# Fitting a minibinder to a peptidase C39 domain

The site on this peptidase C39 domain-containing protein from an Acidobacteriota bacterium poses a mixed chemical problem. Exposed aromatic and aliphatic side chains lie among acids and bases, so a binder must cover greasy surface without burying charges that lack a partner.

Target sequence: MTNTVKPSKPPFIKQETPDSCVPACLRMIFAGYGLSVSERELRELCDCTFMGTDALQTVRVAHQYGFLNSAKHTLTINELSAIVSDGNLPIAFLELSLVNGGYAPHAVIVLDVTPFSIAVIDPDVGERLIPREAFLVAWKWRHNLAILVLP

Starting minibinder, 91 residues: MRIADALFGNYSKEQRAKLLEYHEELGDEQIDKYLAYLRVGLFQNKEAGRLFLQAIIEGDEEKFEELVEKYEKDPEFRRLVEEALRRMARQ

All structures and outcomes here come from computation, and none from experiment. Each mutant carries a pair of substitutions in the binder and is compared with the parent, the best design so far.

## The central helix

The first mutant combines L38F and R39K in helix 3. Leu38 rests on target Ser97 and Leu98, while Arg39 lies against target Met51 and Pro105 and pairs with Glu95, close to the like charge of Arg142. The predicted association deteriorates. The mutant has no reliable placement, so crowding by the ring and the shorter reach of lysine are only possible explanations.

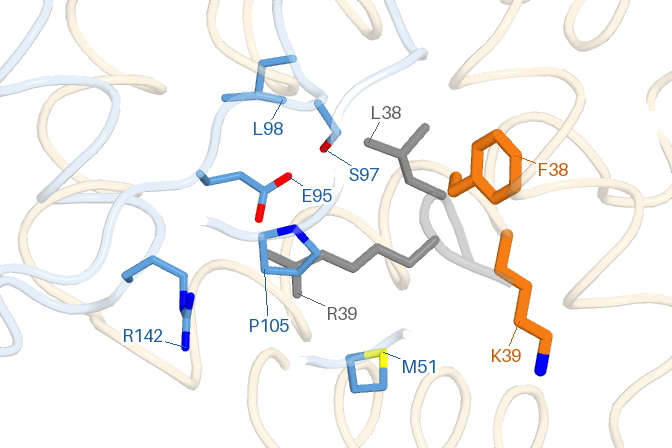
R39K and L38F, overlaid on the parent's pose near target Met51, Glu95 and Leu98, with old side chains gray, new ones orange and target residues blue. Each close-up shows one of several predicted models, with close polar atoms joined by dashes; the text counts only contacts that most of the models share.

Next come L20K, replacing a leucine that touches target Val137, and L38Q, at the contact with target Ser97 and Leu98. They leave a weaker predicted binder, again without a trustworthy pose. Both put polar groups where hydrocarbon met hydrocarbon, though either could be responsible.

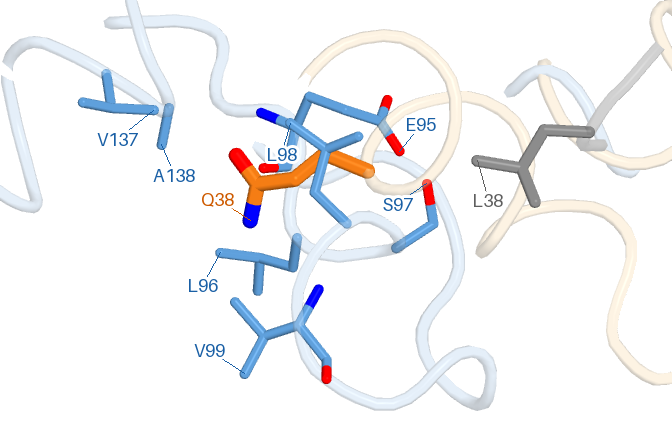
L38Q, overlaid on the parent's pose near target Ser97, Leu98 and Val99.

## The amino-terminal helices and the rim

L7A shortens a side chain lying on target Val99, and D28S replaces an aspartate that hydrogen-bonds to target His143. Relative to the parent, predicted binding improves greatly, and both substitutions are carried forward. Ala7 and Ser28 merely graze those partners, so their contacts do not explain the gain. Smaller side chains may let the binder settle differently.

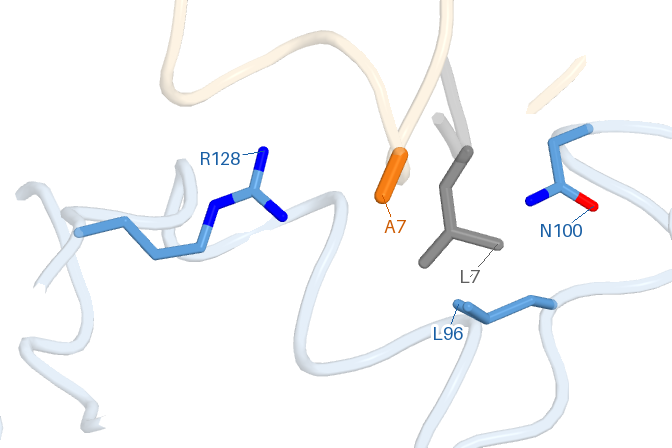
L7A near target Leu96, Asn100 and Arg128, with the parent overlaid on the mutant's pose.

F8H and H23T alter two rings. In the new parent, Phe8 nestles among target Leu96, Val99, Arg128 and Ile130. His23 lies on target Lys140 and Trp141 and hydrogen-bonds to the Lys140 backbone. Computed affinity drops sharply, and no dependable pose emerges. Histidine is probably too polar for the largely greasy pocket, and threonine may be too short to replace His23.

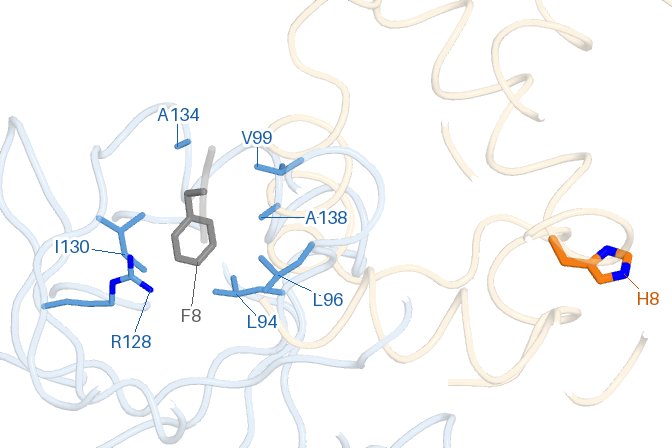
F8H, overlaid on the parent's pose near target Leu96, Val99 and Ile130.

A4E changes a residue with no lasting target contact, and Y11W enlarges a loop residue resting on target Leu98 and Val99. In this mutant, the modelled interaction is weaker than in the parent. Glu4 brushes target Arg128 and Leu129, while Trp11 keeps the old partners, reaches Asn100 and hydrogen-bonds to the Val99 backbone. These added contacts do not account for the loss.

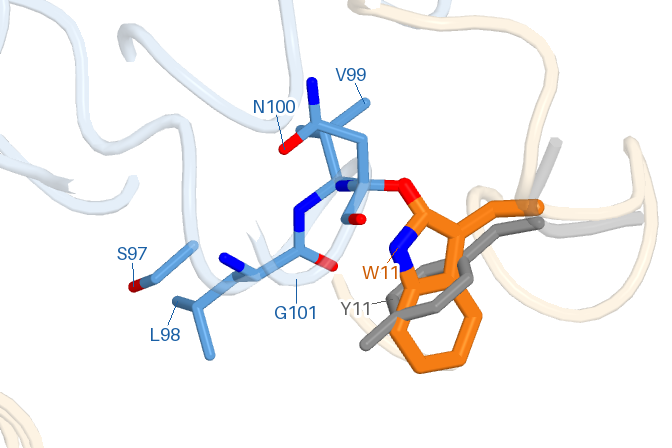
Y11W beside target Leu98, Val99 and Asn100.

## Polar contacts and their hydrophobic neighbors

H23L replaces the histidine on target Lys140 and Trp141, and R90M replaces an arginine that forms a salt bridge with target Asp54. Once both are in the sequence, expected affinity is much lower. The pose is too uncertain to read, but neither new side chain can supply the polar interaction of its predecessor.

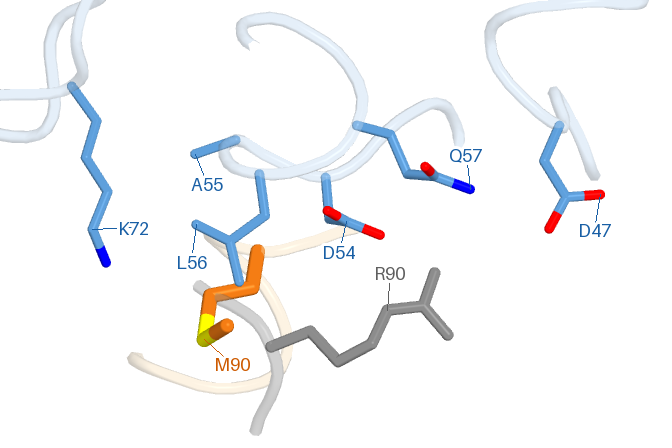
R90M, overlaid on the parent's pose near target Asp47, Asp54 and Leu56.

A7L restores leucine where alanine skims target Val99. It comes with R39M, at the arginine that pairs with target Glu95 and now hydrogen-bonds to the Tyr103 backbone. The predicted association deteriorates badly. Leu7 makes only glancing contact, and Met39 keeps target Met51 and Pro105 but loses both polar links. The binder's Arg90 also loses its salt bridge. Returning bulk at position 7 and removing the charge at 39 could both contribute.

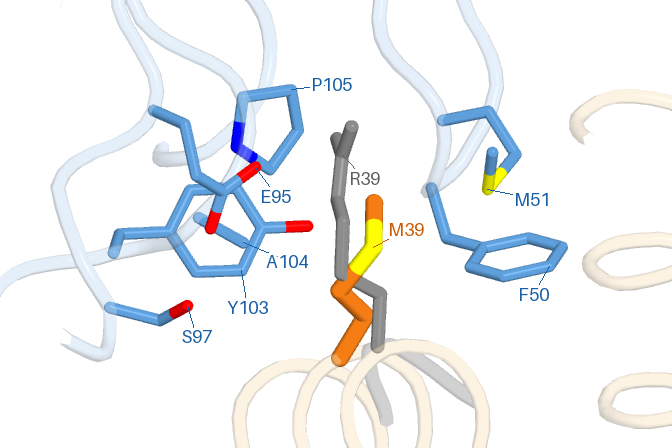
R39M among target Met51, Glu95, Tyr103 and Pro105.

Y11F removes a hydroxyl from the ring on target Leu98 and Val99, while F43Y adds one to the ring on target Phe50. The pair yields a stronger predicted binder, which becomes the parent. Phe11 now spans target Val99, Ala134 and Val137, a nonpolar patch that plausibly suits a plain phenyl ring, and Tyr43 stays on Phe50. The binder's Arg39 gives up its Glu95 salt bridge and hydrogen-bonds to the target's Phe50 backbone, so that bridge is not needed in every pose.

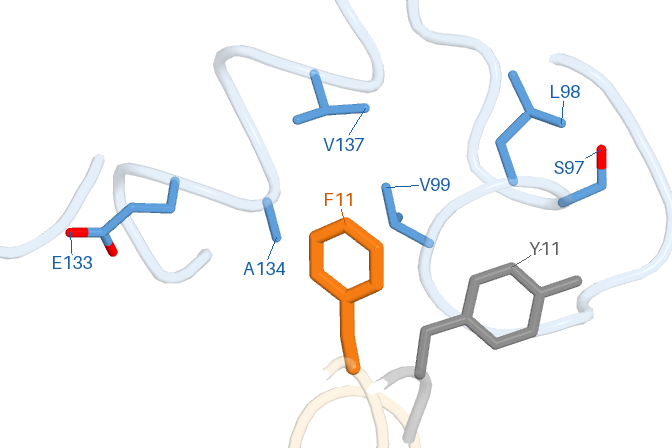
Y11F near target Val99, Ala134 and Val137.

## The last helix and the Lys140 edge

R87E and R90V replace the helix 6 arginines that pair with target Asp47 and Asp54, respectively. Relative to the parent, predicted binding deteriorates steeply. Glu87 hydrogen-bonds to target Thr49 and Val90 still touches Asp54, but both salt bridges disappear. Trading positive charge for negative beside these acids is the likely cost.

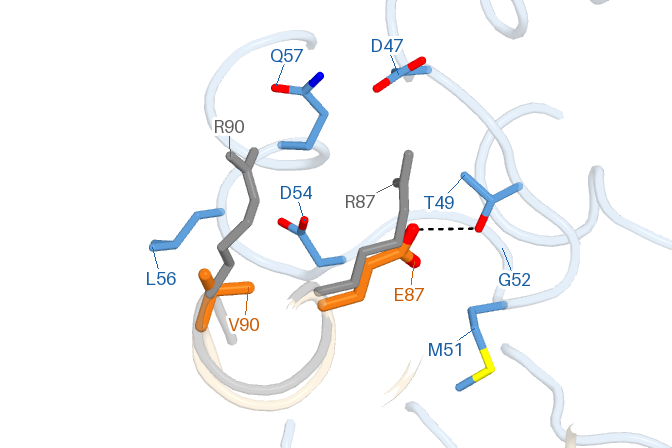
R87E and R90V near target Asp47, Thr49 and Asp54.

In helix 2, L20D replaces the leucine on target Val137, and Y22V shrinks a tyrosine that touches target Trp141 in this parent. Computed affinity rises, and both substitutions are kept. Asp20 forms a salt bridge with target Lys140, while Val22 still reaches Trp141. Charge pairing may explain the gain, and would fit the poorer showing of lysine at position 20, although neither substitution is tested alone.

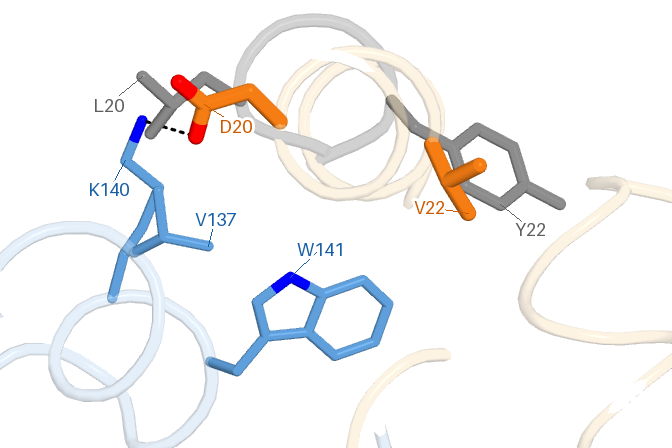
L20D and Y22V near target Val137, Lys140 and Trp141.

V68A changes a residue away from the interface, and M88L changes one lying on target Met51. In this mutant, the modelled interaction is weaker than in the parent. Ala68 remains out of contact and Leu88 still meets Met51, while the binder's Phe11 loses target Ala134 and its Leu42 loses Gly101 and Gly102. A small shift in the binder's fold or seating is possible, but the local contacts give no clear reason.

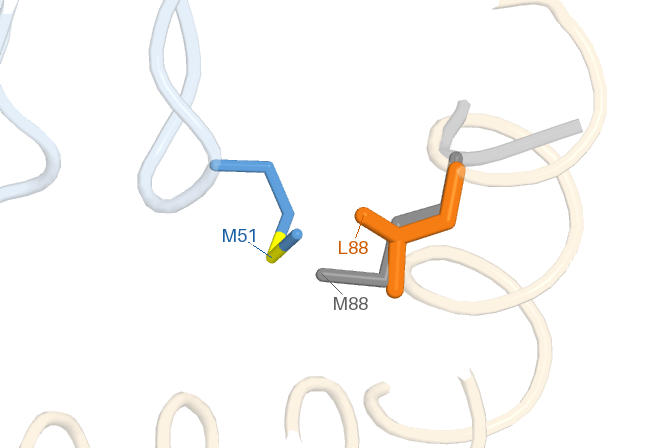
M88L beside target Met51.

## Around Trp141 and His143

H23M revisits the histidine on target Lys140 and Trp141, and D32K replaces an aspartate that hydrogen-bonds to target His143. With these in place, expected affinity is far lower. Met23 preserves the packing but not the hydrogen bond to the Lys140 backbone, and Lys32 finds no stable partner. Every replacement of His23 has accompanied a large predicted loss, which suggests that its hydrogen-bonding ring matters.

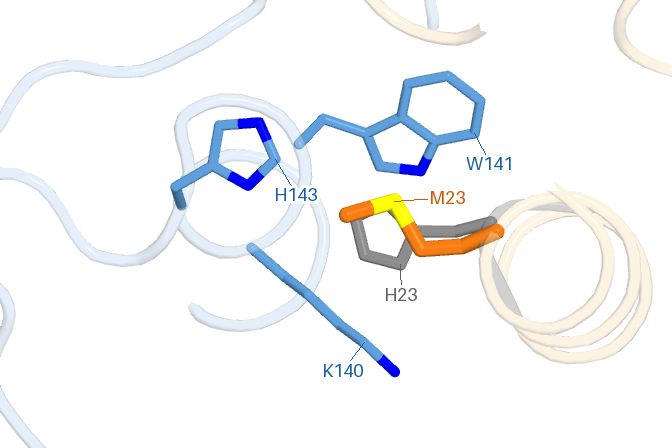
H23M near target Lys140, Trp141 and His143.

F11L removes the ring spanning target Val99, Ala134 and Val137, and D32E lengthens the acid that meets target His143. The predicted association weakens. Leu11 retains only Val99, and Glu32 loses the hydrogen bond despite keeping the charge. Both positions seem sensitive to side-chain shape and reach.

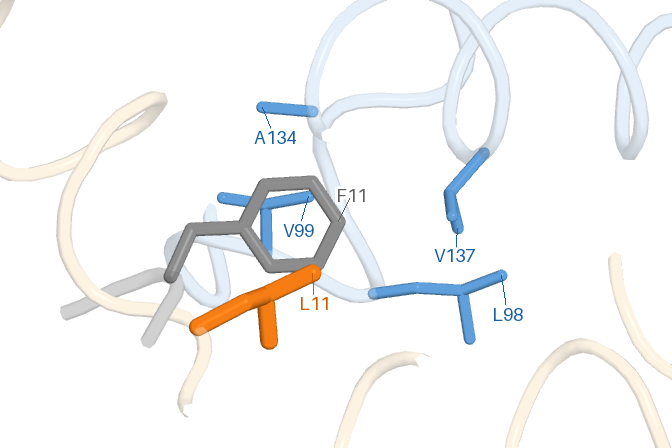
F11L near target Val99, Ala134 and Val137.

## The Phe50 and Met51 loop

D20V removes the acid paired with target Lys140, while A84I enlarges an alanine against target Met51. They leave a much weaker predicted binder. Val20 touches Lys140 without a salt bridge. Ile84 adds contact with target Phe50, but the binder's Arg39 loses Met51 and its Phe11 slips off Ala134 and Val137. Lost charge pairing and crowding at the loop are both plausible causes.

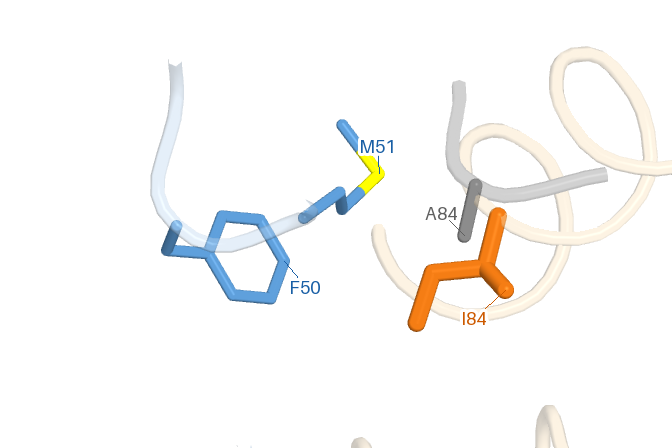
A84I beside target Phe50 and Met51.

R39F replaces the arginine that lies on target Met51 and Pro105 and once again pairs with Glu95. Q91R replaces the terminal glutamine, which hydrogen-bonds to target Ala55, Lys72 and Arg142. Relative to the parent, predicted binding falls greatly. Phe39 adds contact with target Phe50 and Ala104 but cannot pair with Glu95. Arg91 keeps the backbone link to Lys72 and gains target His143, yet loses Ala55 and Arg142. The extra packing apparently cannot repay the lost polar interactions.

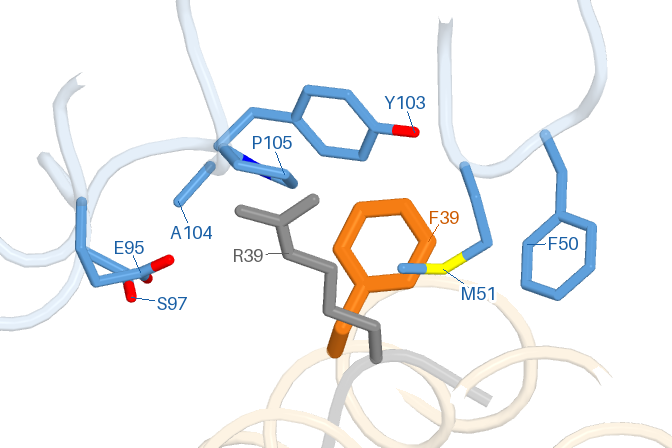
R39F among target Phe50, Met51, Glu95 and Pro105.

## The interface as a whole

The best design carries L7A, D28S, Y11F, F43Y, L20D and Y22V. It is predicted to bind far better than the starting design, with a confidently modelled interface.

Final sequence: MRIADAAFGNFSKEQRAKLDEVHEELGSEQIDKYLAYLRVGLYQNKEAGRLFLQAIIEGDEEKFEELVEKYEKDPEFRRLVEEALRRMARQ

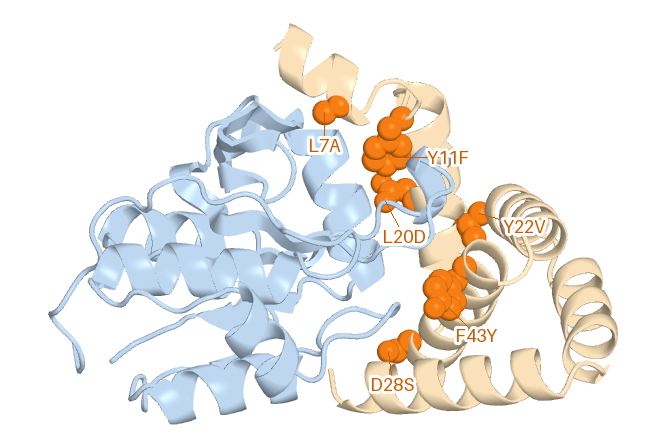
The final complex, with the target pale blue, the binder pale orange and side chains that differ from the start as orange spheres.

Because the substitutions come in pairs, preferences at single positions remain inferences. The predictions favor phenylalanine at binder positions 8 and 11, covering the target's hydrophobic surface around Leu96, Val99, Ala134 and Val137. Leu38 meets target Leu98, Tyr43 meets Phe50, and Ala84 and Met88 meet Met51. Target Trp141 is surrounded by the binder's Leu19, Val22, Leu26, Ile31, Leu35 and Ile56. Small side chains appear to suit positions 7 and 28.

Around this packing, the predictions favor precisely placed polar groups. The binder's Asp20 and His23 engage target Lys140, and Asp32 reaches His143. Arginines at 39, 87 and 90 face target Glu95, Asp47 and Asp54, and Gln91 hydrogen-bonds to Arg142. The changes to avoid, on these predictions, are swapping those polar groups for hydrophobic ones, reversing their charges, and adding bulk merely to touch more of the target.